# A nanobody interface with GemA

The binding site on the bacterial regulatory protein GemA mixes charged side chains, aromatic rings and a loop with accessible backbone groups. A binder must cover this surface while compensating each polar group for the water it displaces.

The target sequence is: MSRTSMIKVIHIARRDLHLDDDTYRALLGTAVPGKTSCSDMTVNELQHVIKALEAKGFKSKPQRRSKRRMSAPSDVSLKIRAIWKTMFNEGFIRDGSDIALDRFVQRQTRIRNGGAGVSSLEWLRGDAEANFLESLKQWHIRGMKETMLAHRVRLPENPVTGDESRDYDTICSAYADAARRWIK

The starting nanobody is: QVQLQESGGGLVQAGESLRLSCAASGGTFSELAMGWFRQAPGKEREFVASITGSDGRIYAMDFVKGRFTISRDNSKNTLYLQMNSLKPEDTAVYYCAATDEFINLGNPSAAEYWGQGTQVTVSS

Folding the sequences together gives this model.
Amino acid sequence: MSRTSMIKVIHIARRDLHLDDDTYRALLGTAVPGKTSCSDMTVNELQHVIKALEAKGFKSKPQRRSKRRMSAPSDVSLKIRAIWKTMFNEGFIRDGSDIALDRFVQRQTRIRNGGAGVSSLEWLRGDAEANFLESLKQWHIRGMKETMLAHRVRLPENPVTGDESRDYDTICSAYADAARRWIK
Amino acid sequence: QVQLQESGGGLVQAGESLRLSCAASGGTFSELAMGWFRQAPGKEREFVASITGSDGRIYAMDFVKGRFTISRDNSKNTLYLQMNSLKPEDTAVYYCAATDEFINLGNPSAAEYWGQGTQVTVSS
């Protein structure tokens, strides 16, 4: 979320919570000691202000596309969590907890040149969320295909080209049928 | 980018011991699940043992339990495989592998990073 967008969210939150100036300035100073104006804050400090406003009852509403969904899970987010649990139950992931998923998200979104990863799935939005979903599907596909091949199960094929299927749902269905032979 | 370098392979007699090392660089070692795979001539690469980054939990195949010990030294960013009571059937190229600590490193496809391999030859 951009600095400009965060400042806009803070102004909306002040209005929605009906904070007078004294209460607003006190909230800023508590969230970011030594500062009473958003103009003086870094992106990280502005995030602390937003968290403080949320603790006072502000619900992140539609501002920009990503802010509207901050307080509720997205359809993509729910799918990511479901795939994580499935991979755990199938033995591809050693820890199926939400905490483990958040740490995995953070590591997988960390950029090589010193960028911090996204600290939890809840903060992942837009193209980054979609890219993570596709990456997770590829992890799952690799495990399923290798396990099926180890048990000499024929991989599903694209009916037009004859090549191995690249459709995630097709591969999951084939794996679920085959796995009945070795998962009890 | 994580880089892995194996060492310690060689020719030994049956019943002898050998210790393999794998030095890791370019990442955060404690966030990696690490393990050993091996590939005998004419066979596919197979899992030997792995160890998680955060809690040191070990997974090993039955054929090596009691003979091989996997360990890691996070202060040296190094993975080890102590191989005791070696048999001719242990002859293979041994590979160090790594992936995210929450991925079960039990199949070659789970590995993100590989070393170049080190030859272990056990003569009778």

Both chains are numbered sequentially, without antibody numbering conventions. All structures and changes in binding come from computation, not experiment. Each mutant is compared with the template, the best design up to that point.

## CDR3 and its surroundings

The mutant I103N/N104S is predicted to destabilize the complex. In the template, binder I103 packs against target F104 and W139, while binder N104 hydrogen-bonds to the backbone of target G91 and F92. The mutant binds in a different pose, with N103 taking over those bonds, so the lost hydrophobic packing is a plausible cost.

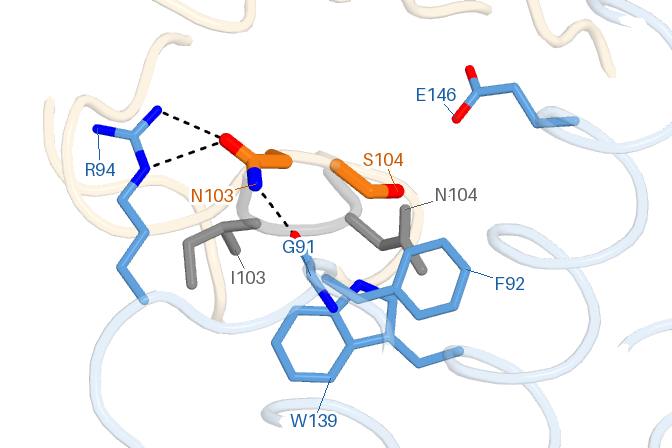
I103N/N104S near target G91, F92, R94, W139 and E146, with the old binder laid onto the new pose (old side chains gray, new orange, target residues blue). In every panel, a dashed line is a polar contact in that particular model; a bond that most other predictions lack is treated as absent in the text.

P108V/E112M is expected to enhance affinity greatly, and becomes the template. Binder P108 only grazes target E146, whereas V108 makes a backbone hydrogen bond to it, probably using the amide hydrogen that proline lacks. Binder M112 sheds a charge, gives up glutamate's packing on target W139 and brushes Q108. Either replacement could contribute.

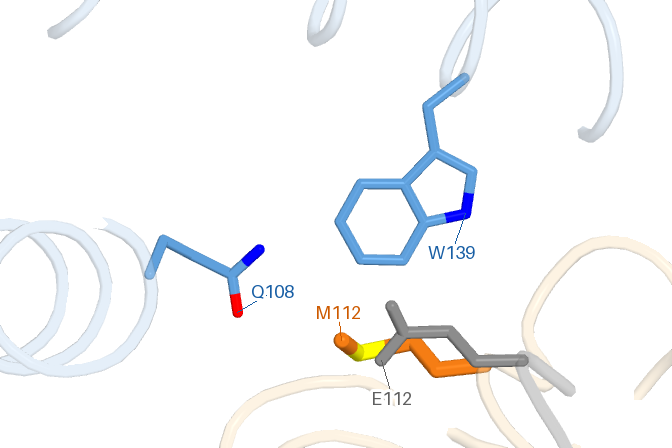
E112M beside target Q108 and W139.

N104F/M112H is predicted to destabilize the complex severely. No reliable pose emerges, so new contacts cannot be assigned. Phenylalanine cannot reproduce the side-chain hydrogen bond from binder N104 to target G91, which seems a greater loss than the marginal contact of binder M112.

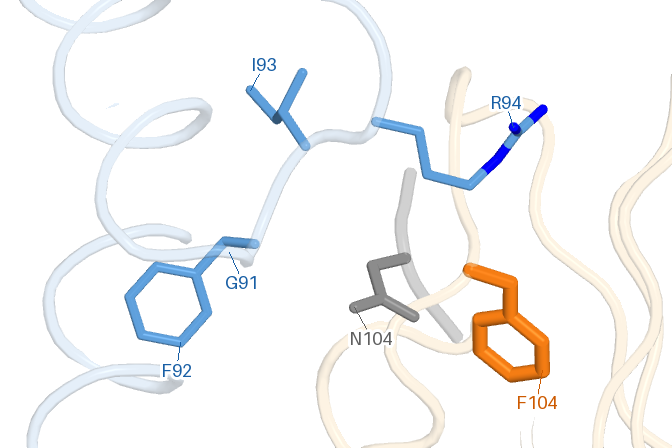
N104F laid onto the earlier pose, with target G91, F92, I93 and R94.

For E31Q/I103L, expected affinity falls sharply, again without a dependable pose. Glutamine removes the charge that pairs binder E31 with target R107 and R110. Leucine keeps position 103 hydrophobic but branches differently, and may fit poorly among target W84, I93, F104 and W139.

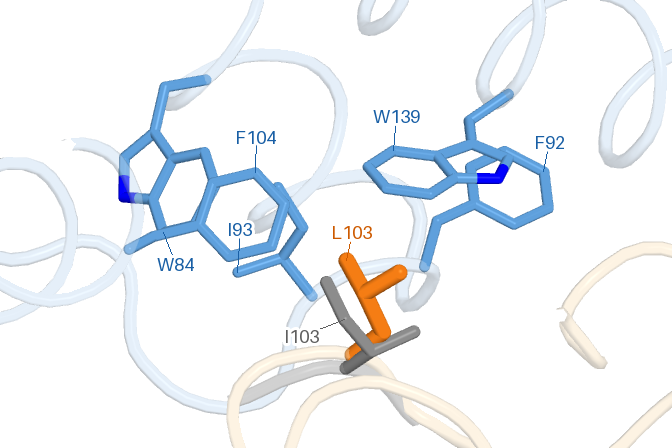
I103L among target W84, F92, I93, F104 and W139.

D100Q/F102L is also predicted to destabilize the complex greatly, and its pose is uncertain. Neutral glutamine cannot keep the salt bridge from binder D100 to target R107. Leucine replaces a ring that rests on target W84, D95, A100 and R107. The two effects cannot be separated here.

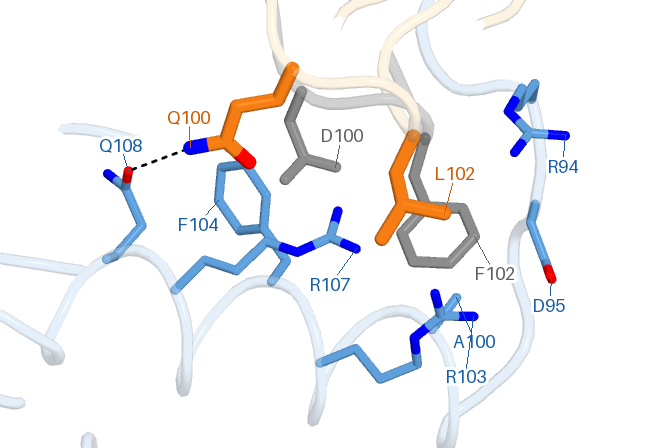
D100Q/F102L with target R94, D95, A100, R103, F104, R107 and Q108.

## Around target R94

D55Q/N104W is expected to reduce affinity. Binder Q55 loses aspartate's salt bridge to target R94. Binder W104 retains the backbone bond with target F92 and packs on R94, but loses the bond to G91. Added bulk apparently does not repay the missing polar contacts.

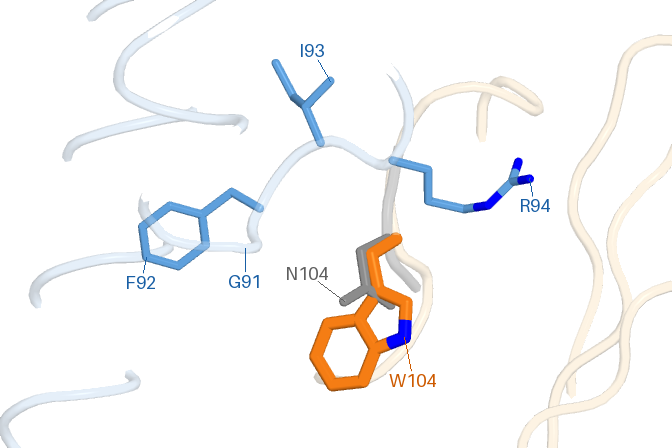
N104W against target G91, F92, I93 and R94.

A less stable complex is predicted for Y59H/Y113M. Binder Y59 and Y113 only skim target R94 and I111, respectively, and neither replacement makes a lasting contact. Such small changes do not readily explain the result.

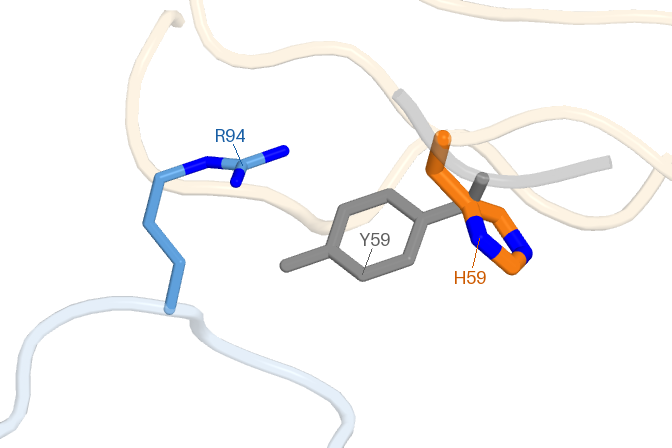
Y59H near target R94.

T52W/E101Y is expected to lower affinity. Binder W52 packs on target R94, as threonine does. Binder Y101, however, gives up glutamate's salt bridge to target R107 and its backbone bond to R94, leaving only glancing contacts. These losses are the likelier cause.

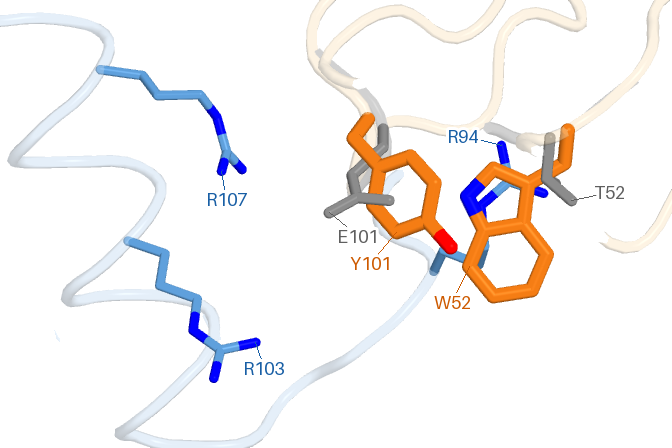
T52W/E101Y with target R94, R103 and R107.

## The surface around target W139 and E146

I103G/N107S is predicted to destabilize the complex drastically, leaving no credible pose. Glycine removes the binder side chain lying against target F104 and W139 and may loosen the loop. Serine shortens the binder residue that packs on target E146.

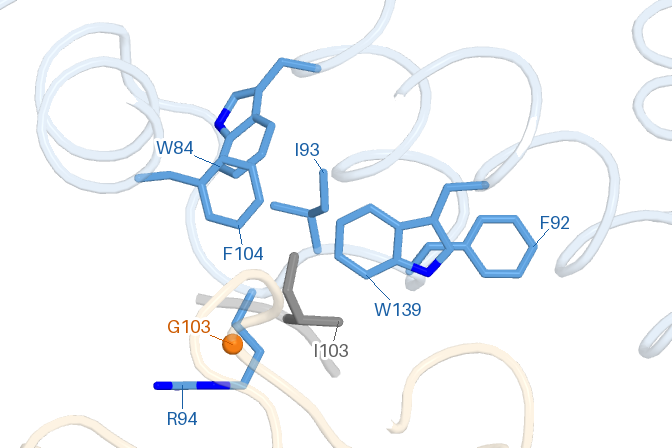
I103G laid onto the earlier pose, with target W84, F92, I93, R94, F104 and W139.

With N107S/Y113R, expected affinity is essentially unchanged, and the template stays. Binder S107 trades packing on target E146 for a hydrogen bond, while binder R113 makes no steady contact. Serine is tolerated here, which points to I103G as the problem in the preceding mutant.

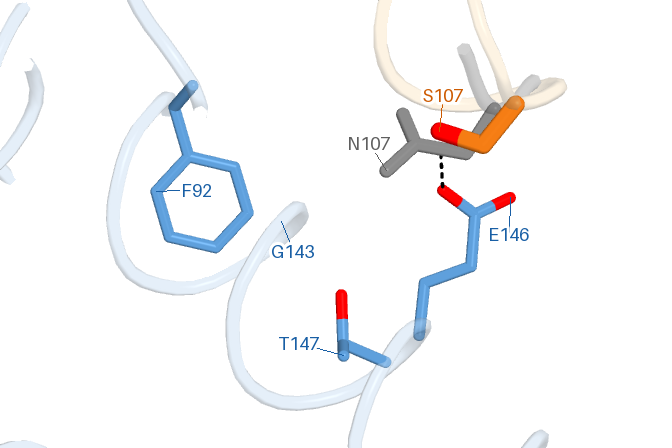
N107S with target F92, G143, E146 and T147.

N104I/S109E is expected to reduce affinity greatly. Binder I104 packs along target G91 to R94 but cannot hydrogen-bond to G91, and binder E101 loses its backbone bond to R94. Binder E109 gains a salt bridge to target R142, yet places a negative charge beside E146, where serine makes a hydrogen bond. Both replacements plausibly hurt.

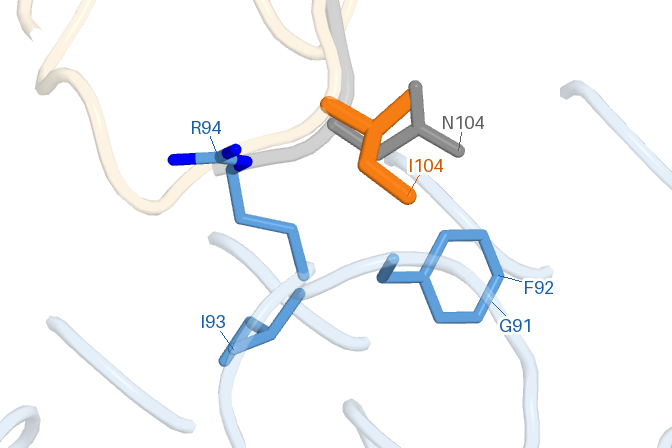
N104I against target G91, F92, I93 and R94.

N107R/A111V is predicted to stabilize the complex and is carried forward as the template. Binder R107 keeps the packing on target E146 and adds a hydrogen bond to T147, while binder S109 regains packing on E146. Arginine's reach and charge may suit this acidic spot. Binder position 111 makes no steady contact before or after, though an indirect effect remains possible.

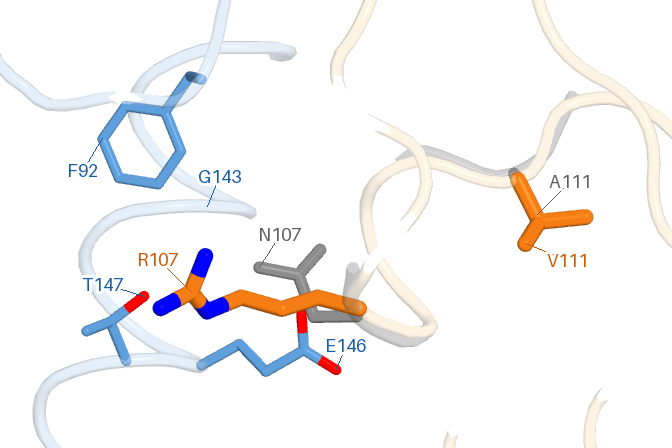
N107R/A111V with target F92, G143, E146 and T147.

Expected affinity drops steeply with I103K/S109G. The pose shifts, and binder K103 packs on target W139 instead of F104, bringing its positive charge near R142. Binder G109 loses serine's hydrogen bonds to target E146. Repulsion and lost bonding probably combine.

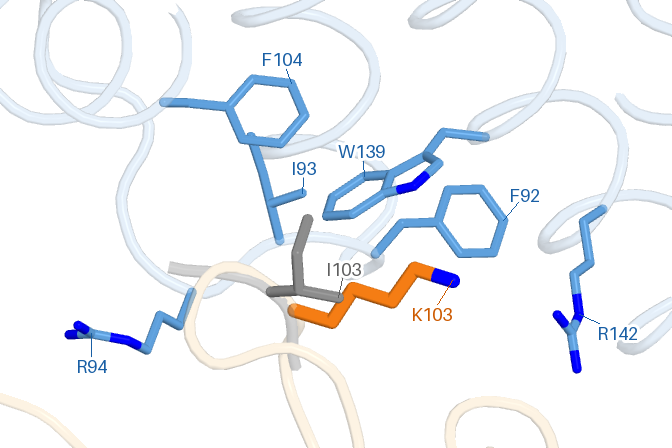
I103K with target F92, I93, R94, F104, W139 and R142.

## The helix bearing target R107

D100E/A110V is predicted to destabilize the complex markedly, with no trustworthy pose. Glutamate preserves the charge of binder D100, but its extra methylene may misplace it against target F104 and R107. Alternatively, valine at binder position 110 may crowd target W139, which alanine just reaches.

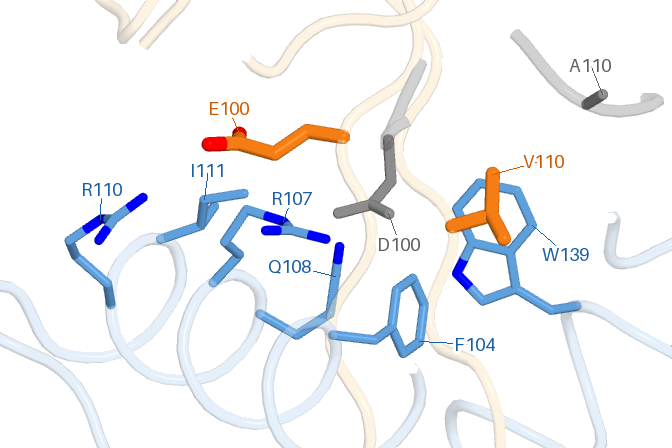
D100E/A110V laid onto the earlier pose, with target F104, R107, Q108, R110, I111 and W139.

E31L/F102G is expected to cause a large reduction in affinity. Binder L31 still packs on target R107 but loses the salt bridge to R110. Binder G102 keeps the backbone bond with target R94 but none of the ring's packing. The pose shifts, and binder E101 loses its salt bridge to target R107.

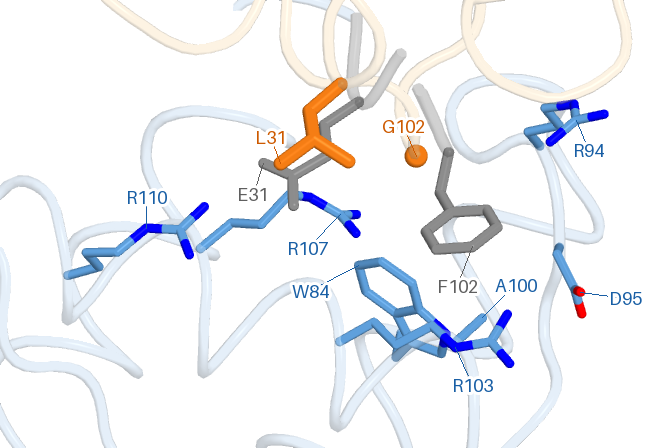
E31L/F102G with target W84, R94, D95, A100, R103, R107 and R110.

T52P/F102Y leaves predicted stability about the same, so the template is retained. Binder P52 still packs on target R94. Binder Y102 preserves phenylalanine's contacts and adds a hydrogen bond to target R103, which perhaps only replaces a bond to water.

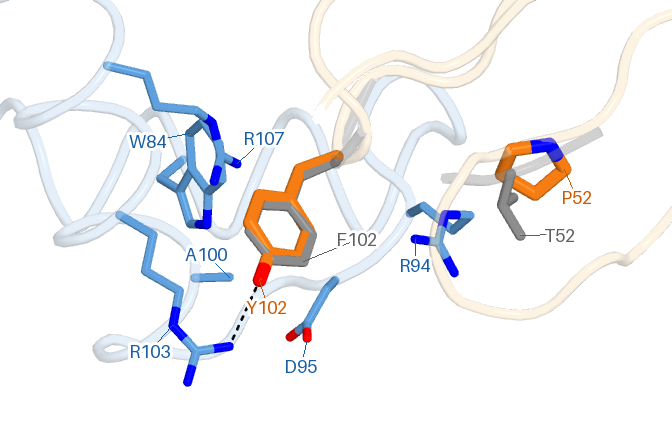
T52P/F102Y with target W84, R94, D95, A100, R103 and R107.

L32Y/F102G is predicted to stabilize the complex and becomes the template. Binder Y32 lightly contacts target I111, where leucine has no steady partner, and binder G102 again keeps only its backbone bond with target R94. Binder E101 loses its salt bridge to target R107, but binder D100 gains packing on that arginine and a hydrogen bond to Q108. The ring at 102 is therefore dispensable here, suggesting that E31L causes the earlier loss, unless Y32 compensates for the missing ring.

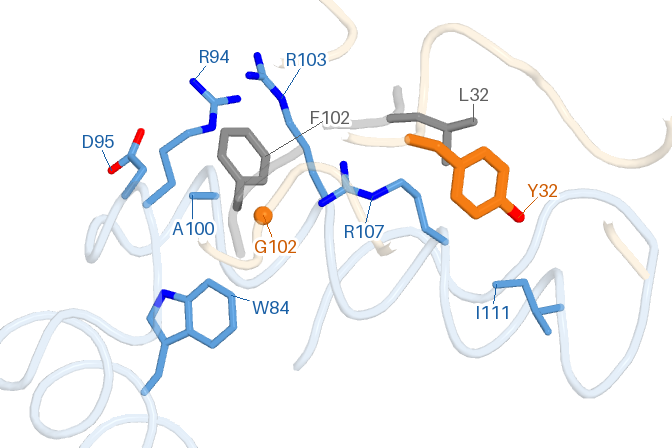
L32Y/F102G with target W84, R94, D95, A100, R103, R107 and I111.

## The assembled interface

The best design carries L32Y/F102G/N107R/P108V/A111V/E112M. Its interface is modelled with confidence, and its expected affinity is far above that of the starting nanobody.

Its sequence is: QVQLQESGGGLVQAGESLRLSCAASGGTFSEYAMGWFRQAPGKEREFVASITGSDGRIYAMDFVKGRFTISRDNSKNTLYLQMNSLKPEDTAVYYCAATDEGINLGRVSAVMYWGQGTQVTVSS

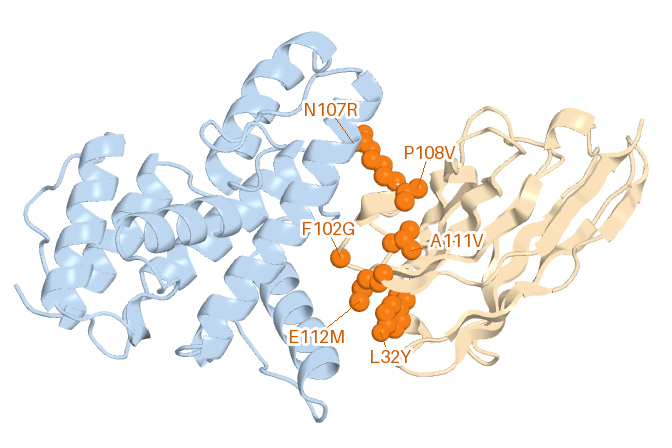
The whole final complex, with the target pale blue, the binder pale orange and side chains that differ from the start as orange spheres.

Because the replacements come in pairs, individual preferences remain inferences. The predictions favor acidic binder residues facing the target's arginines: E31 at R110, D100 at R107, and D55 and E101 at R94. They favor isoleucine at binder position 103 against target F104 and W139, and asparagine at 104 to bond with the backbone of the target loop. Binder position 102 contributes a backbone bond and need not be large.

Near target E146, the favored arrangement is a free backbone amide at binder position 108, serine at 109 and arginine at 107, with an uncharged methionine at 112 resting on target W139. The predictions argue against removing the binder's acidic charges at the arginines, lengthening D100, trading N104 for hydrophobic bulk, or placing like charges beside target R142 or E146.